# A nanobody against dynein light chain

The nanobody covers a largely helical face of dynein light chain from Cyprinoidei, together with the target's nearby N-terminal segment. Nothing here is measured in a laboratory: both the structures and the effects of changes are computed predictions.

Target: MSKTLMEIYKSDMSEDMQQEALQVAFLAVNLYENENDIAVYMVKEFDRRHEGTWHCIMGSSGYFVQHQGNSLILFSVAGKRITLFRTA

Starting nanobody: QVQLQESGGGLVQPGGSLRLSCAASGSIFRILLQGWYRQTPGNQRELVATITDDGDTRYADSLKGRFTISRENAENTVYLQMNSLKPEDTAIYYCKYAVLLRSGEFNAYWGQGTQVTVSS

Structure prediction before any mutation:
Amino acid sequence: MSKTLMEIYKSDMSEDMQQEALQVAFLAVNLYENENDIAVYMVKEFDRRHEGTWHCIMGSSGYFVQHQGNSLILFSVAGKRITLFRTA
Amino acid sequence: QVQLQESGGGLVQPGGSLRLSCAASGSIFRILLQGWYRQTPGNQRELVATITDDGDTRYADSLKGRFTISRENAENTVYLQMNSLKPEDTAIYYCKYAVLLRSGEFNAYWGQGTQVTVSS
Repeated sequence: MSKTLMEIYKSDMSEDMQQEALQVAFLAVNLYENENDIAVYMVKEFDRRHEGTWHCIMGSSGYFVQHQGNSLILFSVAGKRITLFRTA
Repeated sequence: QVQLQESGGGLVQPGGSLRLSCAASGSIFRILLQGWYRQTPGNQRELVATITDDGDTRYADSLKGRFTISRENAENTVYLQMNSLKPEDTAIYYCKYAVLLRSGEFNAYWGQGTQVTVSS
């Protein structure tokens, strides 16, 4: 009943990186309520942990992104839709 | 399954101090975040302080350095030291844990709340 819902909708990340994204997002949604703050936290953490330039989009809208291979994940945590990806 | 046990609330005079405690038990693999929140009747629950597993702390701006969050890793316990208490600090205080369970699932848990009343 108090279970945090998580679902991956689309990803080309490795399994390890997918799990990392879920953990960082879980922390982000529990630290912040504002979606802009959640997105900033996601980007700062992935910039710190990995090479490249990371980007995060919160919510559902029409968009298309070009990204590096093995860097895209589209998922939800606690009812919040999150897109995370890397560019050069 | 995680259970939280809060303690340390009560009645205190203005200018006084209290220390809240919240211990967690259950099948926790890793604590990712611990925090304290407070709520008055008719209002939304508001942030007081959080501490992450890396030790980073965050406080509500309005507290002006009067409250300190800390933890005891060996006992899965988080504390809130509340100094220079004012009547506006009167609220129900809730602890929060966000954890990775031994099952591999992530979840967040709230305590039942402990009343803090600041009155002469």

Numbering runs sequentially along each chain, without an antibody scheme. Every change is in the binder, and each design is built on and compared with the template, the best design so far.

## CDR3 and the neighbouring loops

The first change, p.Asn107Asp, replaces an asparagine that lies against target Lys3 and hydrogen-bonds to Thr4 and the Ser2 backbone. Effect on affinity: none expected. Aspartate keeps the Lys3 and Thr4 contacts and trades the Ser2 backbone for that of Thr4, apparently an even exchange.

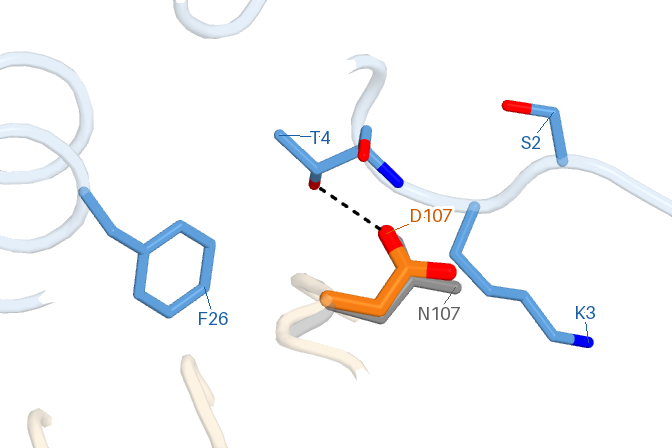
The p.Asn107Asp change beside target Ser2, Lys3, Thr4 and Phe26, with the old side chain gray, the new one orange and target residues blue. In every panel, a dashed line is a polar contact in that particular model; the text counts only contacts that most of the models share.

The next design combines p.Leu33Phe, p.Thr52Arg and p.Phe106Met. The old residues touch target Leu27, Asn30 and Leu31 (Leu33), Leu27 and Leu31 (Thr52), and Met6, Gln23 and Phe26 (Phe106). The combination is a large predicted loss for binding. Phe33 and Met106 retain those partners, while Arg52 leaves target Leu27 and forms a salt bridge with Glu45 close to Arg48. Repulsion between the arginines may contribute.

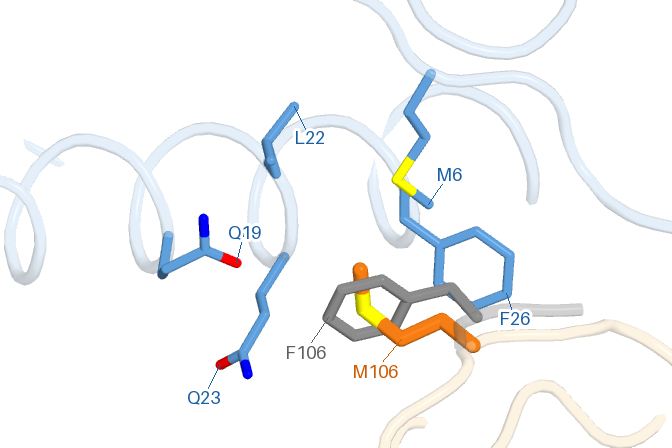
The p.Phe106Met change with target Met6, Gln19, Leu22, Gln23 and Phe26.

In p.Arg30Asn, p.Asn107Glu and p.Ala108Leu, the hydrogen-bonding Asn107 is replaced along with residues that only graze the target, Arg30 at Gln23 and Ala108 at Thr4, Phe26 and Asn30. Against the template, predicted binding is worse. Leu108 gains a backbone bond to target Ser2 and meets Phe26 and Asn30, but Glu107 hardly engages, which may outweigh that gain.

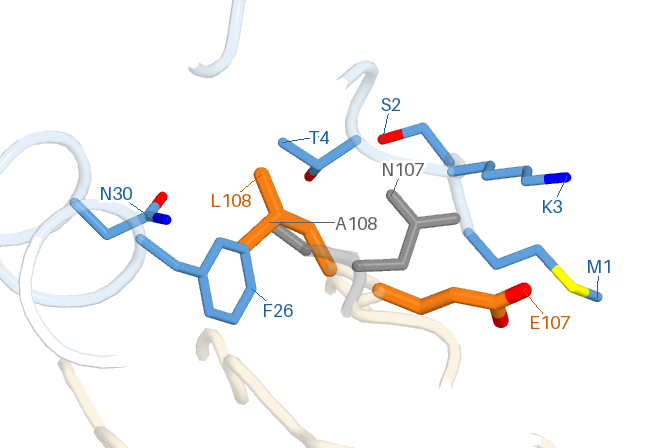
The p.Asn107Glu and p.Ala108Leu changes near target Met1 to Thr4, Phe26 and Asn30.

## CDR2 and the helical face

Now come p.Phe29Ser, p.Thr52Ile and p.Asp53Tyr. Of the old residues, only Thr52 has steady partners, target Leu27 and Leu31. Predicted binding verdict: improved, and this design becomes the template. Ser29 makes no steady contact, Ile52 meets both leucines, and Tyr53 rests on target Leu27 while hydrogen-bonding to Glu45 and Arg49. Nonpolar cover for the leucines, with a hydroxyl reaching the charged residues beyond, plausibly explains the gain, though no single change is isolated.

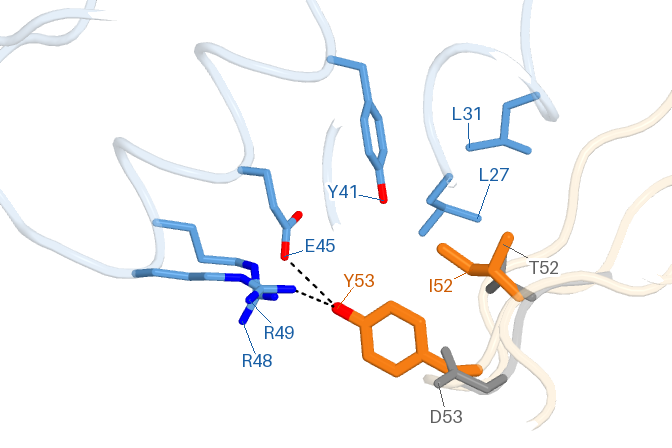
The p.Thr52Ile and p.Asp53Tyr changes with target Leu27, Leu31, Tyr41, Glu45, Arg48 and Arg49.

With p.Thr50Tyr, p.Lys96Ala and p.Tyr109Glu, the old threonine and tyrosine merely brush target Leu31 and Met1, whereas the lysine hydrogen-bonds to the side chain and backbone of Asn30. Introduced together, they are a major setback for predicted binding. The nanobody adopts a different pose, with Tyr50 at target Leu27 and Arg49, Ala96 at Phe26 and Glu109 at Met1. Losing the lysine's anchoring bonds is one possible cause.

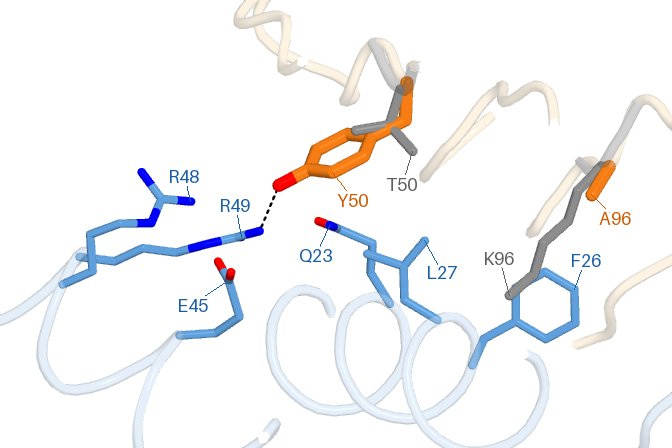
The p.Thr50Tyr and p.Lys96Ala changes, with the old binder laid onto the new pose, near target Gln23, Phe26, Leu27 and Arg49.

The single change p.Phe106Glu removes the ring lying against target Met6, Gln23 and Phe26. Expected effect on affinity: detrimental. Glutamate reaches the same residues, but binder Leu32 loses target Gln23. A carboxylate probably suits this largely nonpolar site poorly.

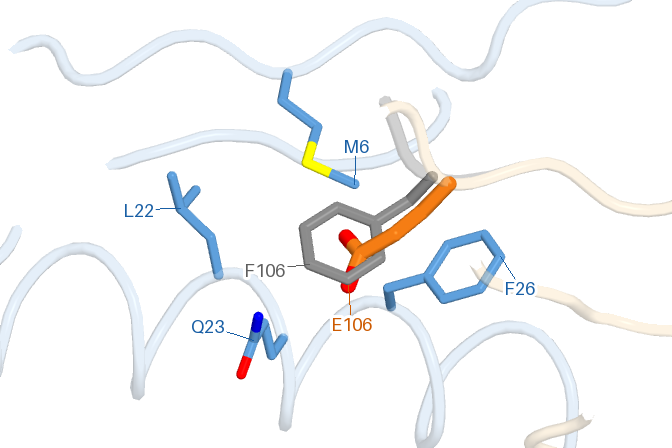
The p.Phe106Glu change with target Met6, Leu22, Gln23 and Phe26.

Next, p.Leu33Val, p.Ala98Tyr and p.Glu105Asp alter the leucine covering target Leu27, Asn30 and Leu31, the alanine against Phe26 and Asn30, and the glutamate paired with Lys3. The set is a severe predicted loss for binding. No reliable pose emerges, so contacts cannot explain it, although tyrosine may be too bulky for the alanine's place.

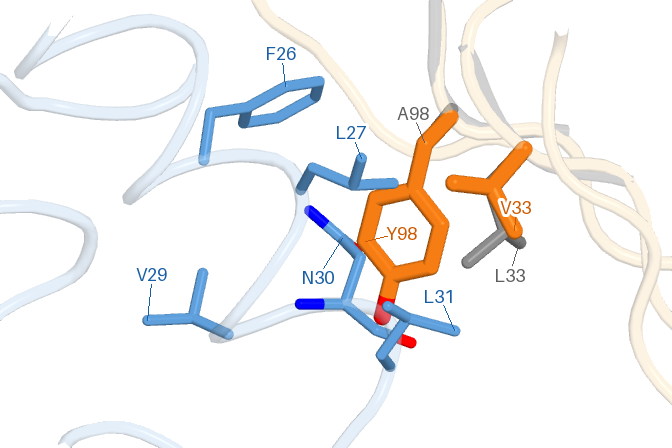
The p.Leu33Val and p.Ala98Tyr changes, laid onto the earlier pose, near target Phe26, Leu27, Asn30 and Leu31.

The changes p.Ile52Thr, p.Tyr53Asp and p.Asn107Tyr restore the original CDR2, which contacts the target leucines, and replace the asparagine bonded to target Ser2 and Thr4. Binding is predicted to be worse than the template's. Thr52 keeps both leucines, Asp53 has no steady partner, and Tyr107 lies along target Met1 to Lys3 without hydrogen bonds. This fits a useful role for Tyr53, although position 107 may share the cost.

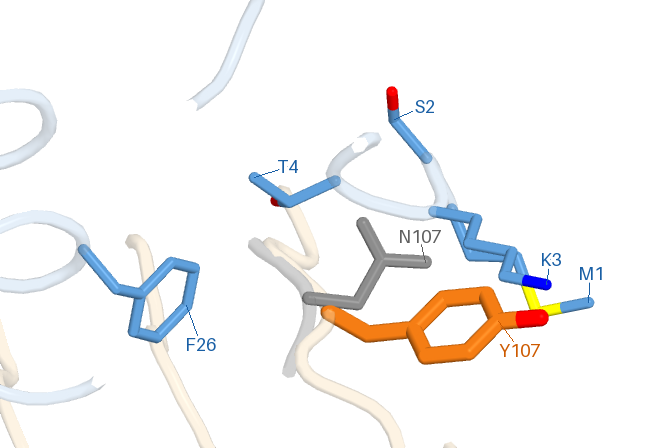
The p.Asn107Tyr change beside target Met1 to Thr4 and Phe26.

## Around the target's Gln23, Phe26 and Leu27

The change p.Phe106Tyr adds a hydroxyl to the ring touching target Met6, Gln23 and Phe26. Modelled binding verdict: improved, making this the template. Tyrosine keeps those contacts, hydrogen-bonds to target Gln23 and forms a backbone bond with Thr4; binder Arg30 also bonds to Gln23. The site seems to welcome added polarity when the aromatic ring stays.

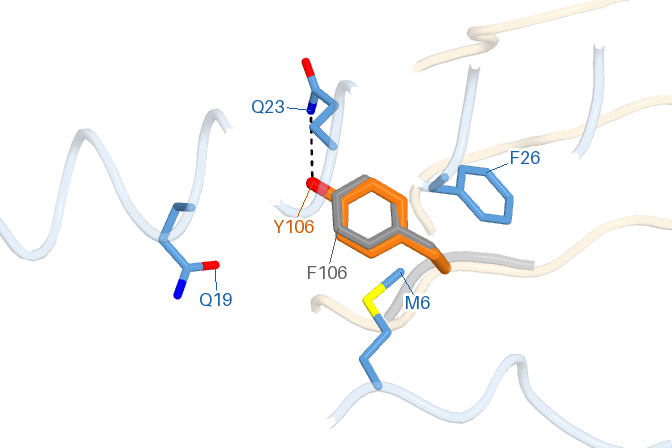
The p.Phe106Tyr change with target Met6, Gln19, Gln23 and Phe26.

Together, p.Leu32Arg, p.Leu33Ser and p.Tyr53Asn replace side chains covering target Gln23, Phe26, Leu27, Asn30 and Leu31. In this binder they are a major setback for computed binding. The pose becomes too uncertain to read, but stripping so much nonpolar surface is a plausible cause.

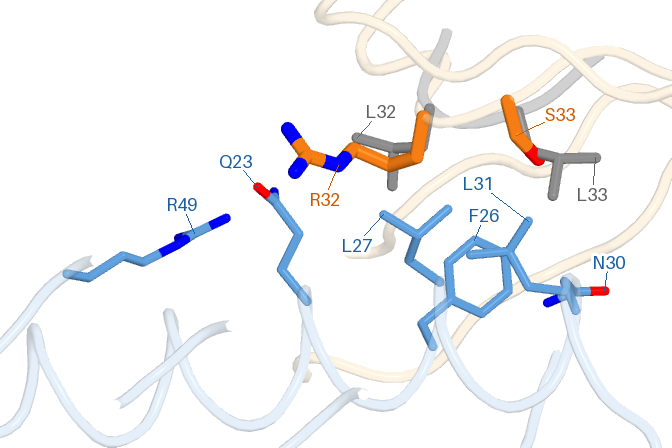
The p.Leu32Arg and p.Leu33Ser changes, laid onto the earlier pose, near target Gln23, Phe26, Leu27, Asn30 and Leu31.

The change p.Arg102Ala shortens a CDR3 residue with no steady target contact. Effect on affinity: none expected. Alanine finds no partner either, suggesting that this side chain lies outside the interface.

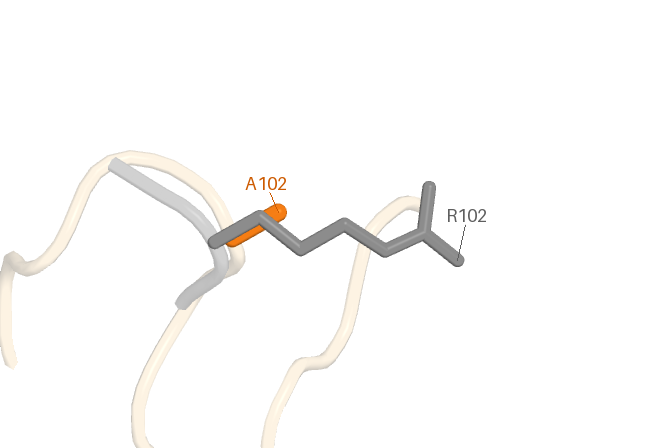
The p.Arg102Ala change, with no target residue close enough to draw.

Aromatic rings enter with p.Ile52Tyr, p.Arg58Phe and p.Asn107Trp. Ile52 covers the target leucines, Arg58 bonds to the target's Leu31 backbone and leans on Tyr32, and Asn107 holds the N-terminal segment. The trio is a large predicted loss for binding. No dependable pose results, leaving crowding and lost hydrogen bonds as conjectures.

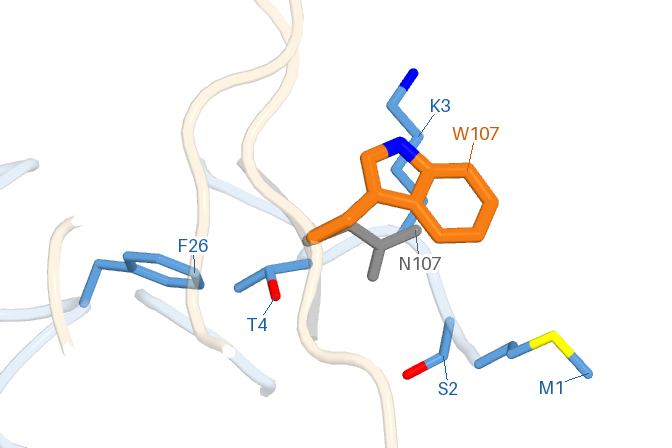
The p.Asn107Trp change near target Met1 to Thr4 and Phe26.

With p.Arg30Leu, p.Asn107Ile and p.Ala108Pro, the arginine bonded to target Gln23, the asparagine bonded to Ser2 and Thr4, and a lightly touching alanine all change. Predicted binding is judged better, and the template takes all three. Leu30 only skims target Gln23, Ile107 lies along Met1 to Lys3, and Pro108 meets Phe26, while binder Glu105 loses its salt bridge. Nonpolar contact and a proline-stiffened loop may together repay the lost polar bonds.

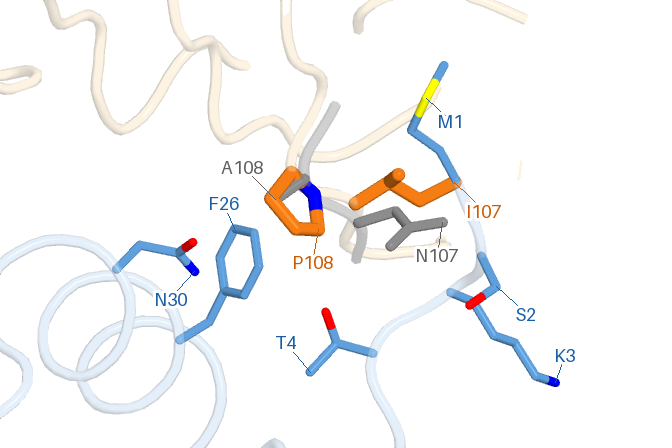
The p.Asn107Ile and p.Ala108Pro changes with target Met1 to Thr4, Phe26 and Asn30.

Then p.Ile52Leu, p.Tyr53Phe and p.Arg58Phe reshape the contact with the target leucines and replace the residues bonded to target Glu45, Arg48, Arg49 and the Leu31 backbone. Introduced together, they are a severe setback for predicted binding. No trustworthy pose remains to explain this, but neither phenylalanine side chain can supply those bonds. Both designs carrying p.Arg58Phe fare badly, though it is never tried alone.

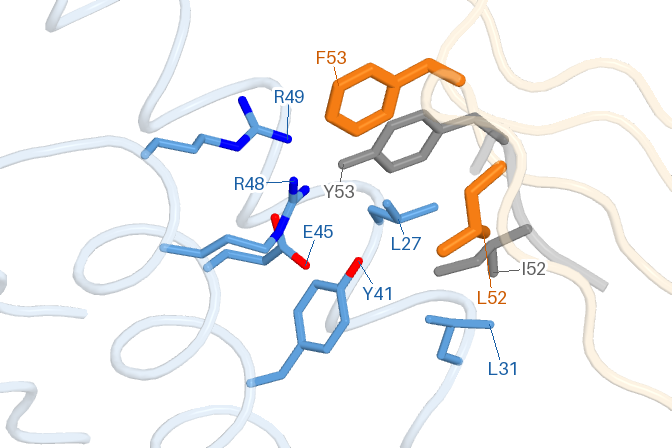
The p.Tyr53Phe and p.Ile52Leu changes near target Leu27, Leu31, Tyr41, Glu45, Arg48 and Arg49.

## CDR3 and the target's N-terminus

The change p.Pro108Asn removes the ring resting on target Phe26. Expected effect on affinity: detrimental. Asparagine still touches Phe26 and bonds to target Asn30 and the Ser2 backbone, but binder Lys96 loses part of its hold on Asn30, and Ile107 leaves Ser2. The new bonds seem to come at the expense of better contacts, or of loop rigidity.

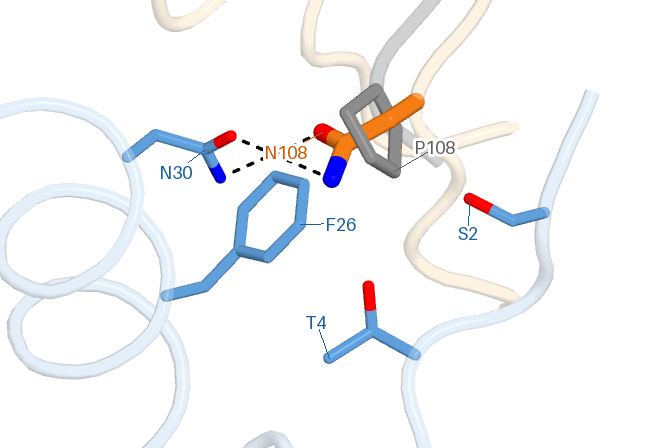
The p.Pro108Asn change with target Ser2, Thr4, Phe26 and Asn30.

The change p.Tyr109Ser trims a ring that touches target Met1. It is predicted to be binding-neutral. Serine makes no steady contact, and binder Ile107 also lets go of Met1, so that terminal residue probably contributes little.

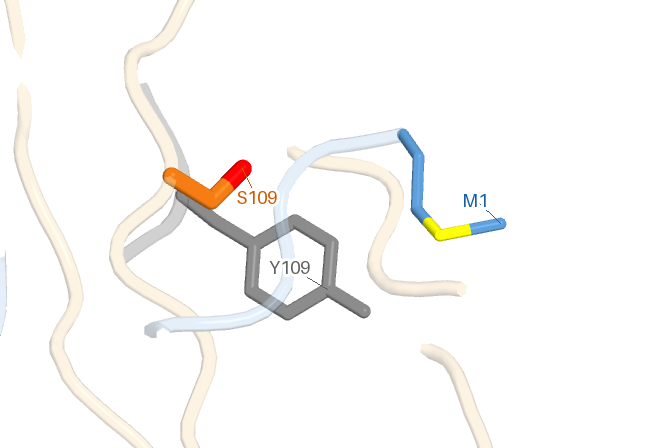
The p.Tyr109Ser change beside target Met1.

In p.Leu32Met, p.Glu105Leu and p.Pro108Thr, the old residues touch target Gln23 and Phe26, Lys3, and Phe26, respectively. Modelled binding is judged worse than the template's. Met32 additionally reaches target Leu27, Leu105 scarcely meets Lys3, and Thr108 exchanges Phe26 for bonds to Asn30 and the Ser2 backbone. The resemblance to Asn108 suggests that losing proline contributes.

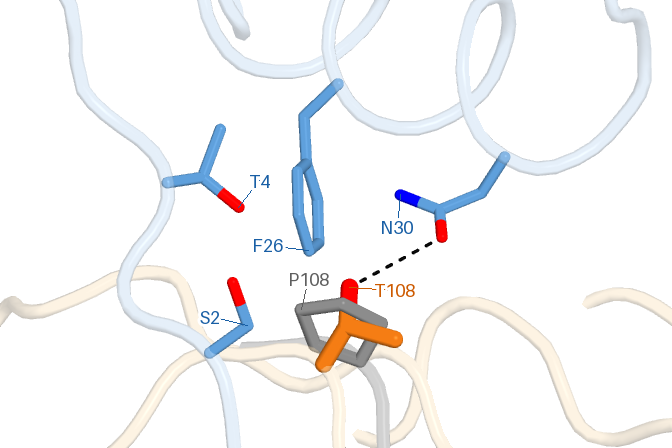
The p.Pro108Thr change with target Ser2, Thr4, Phe26 and Asn30.

The change p.Ile107Val shortens the side chain lying along target Met1 to Lys3. Predicted binding verdict: steady, so the template keeps isoleucine. Valine gives up target Ser2 while binder Glu105 regains its salt bridge to Lys3, perhaps balancing the loss.

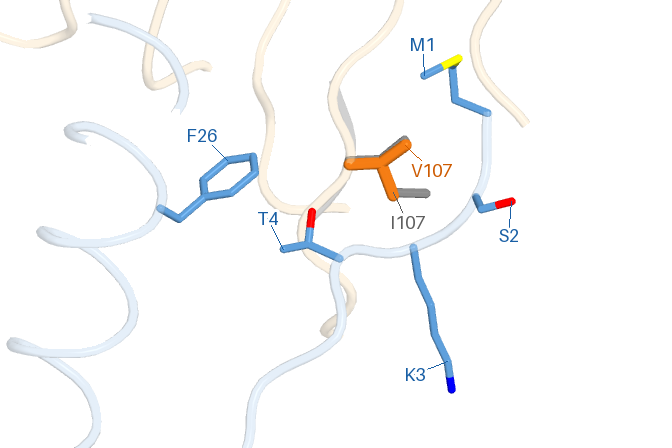
The p.Ile107Val change with target Met1 to Thr4 and Phe26.

## The whole interface

The best design carries p.Phe29Ser, p.Arg30Leu, p.Thr52Ile, p.Asp53Tyr, p.Phe106Tyr, p.Asn107Ile and p.Ala108Pro. It is predicted to bind far better than the start, with a confidently modelled interface.

Final nanobody: QVQLQESGGGLVQPGGSLRLSCAASGSISLILLQGWYRQTPGNQRELVATIIYDGDTRYADSLKGRFTISRENAENTVYLQMNSLKPEDTAIYYCKYAVLLRSGEYIPYWGQGTQVTVSS

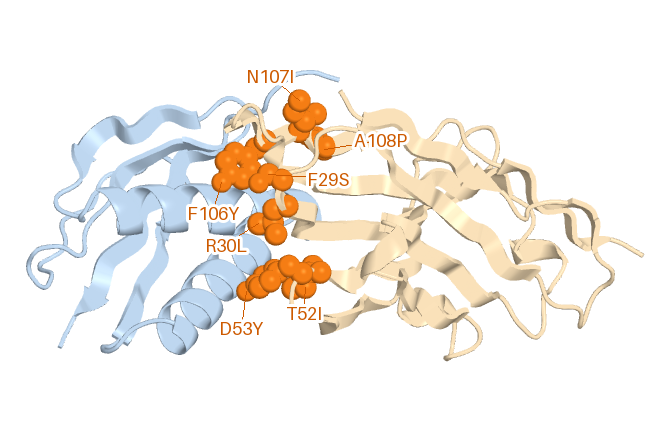
The final complex, with the target pale blue, the binder pale orange and side chains that differ from the start as orange spheres.

The predictions favor nonpolar cover for target Phe26, Leu27 and Leu31, supplied by binder Leu32, Leu33, Ile52, a small Ala98 and Pro108. Around this core they favor tyrosines that combine ring contact with hydrogen bonding: binder Tyr53 toward target Glu45, Arg48 and Arg49, and Tyr106 toward Gln23. Binder Lys96 and Arg58 appear worth keeping for their bonds to target Asn30 and Leu31, although the evidence comes from combined changes.

Binder positions 102 and 109 tolerate smaller residues, and 107 accepts isoleucine or valine. The predictions disfavor glutamate at 106 and asparagine in place of Pro108 and, less specifically, designs that make the nonpolar core polar or crowd it with larger side chains.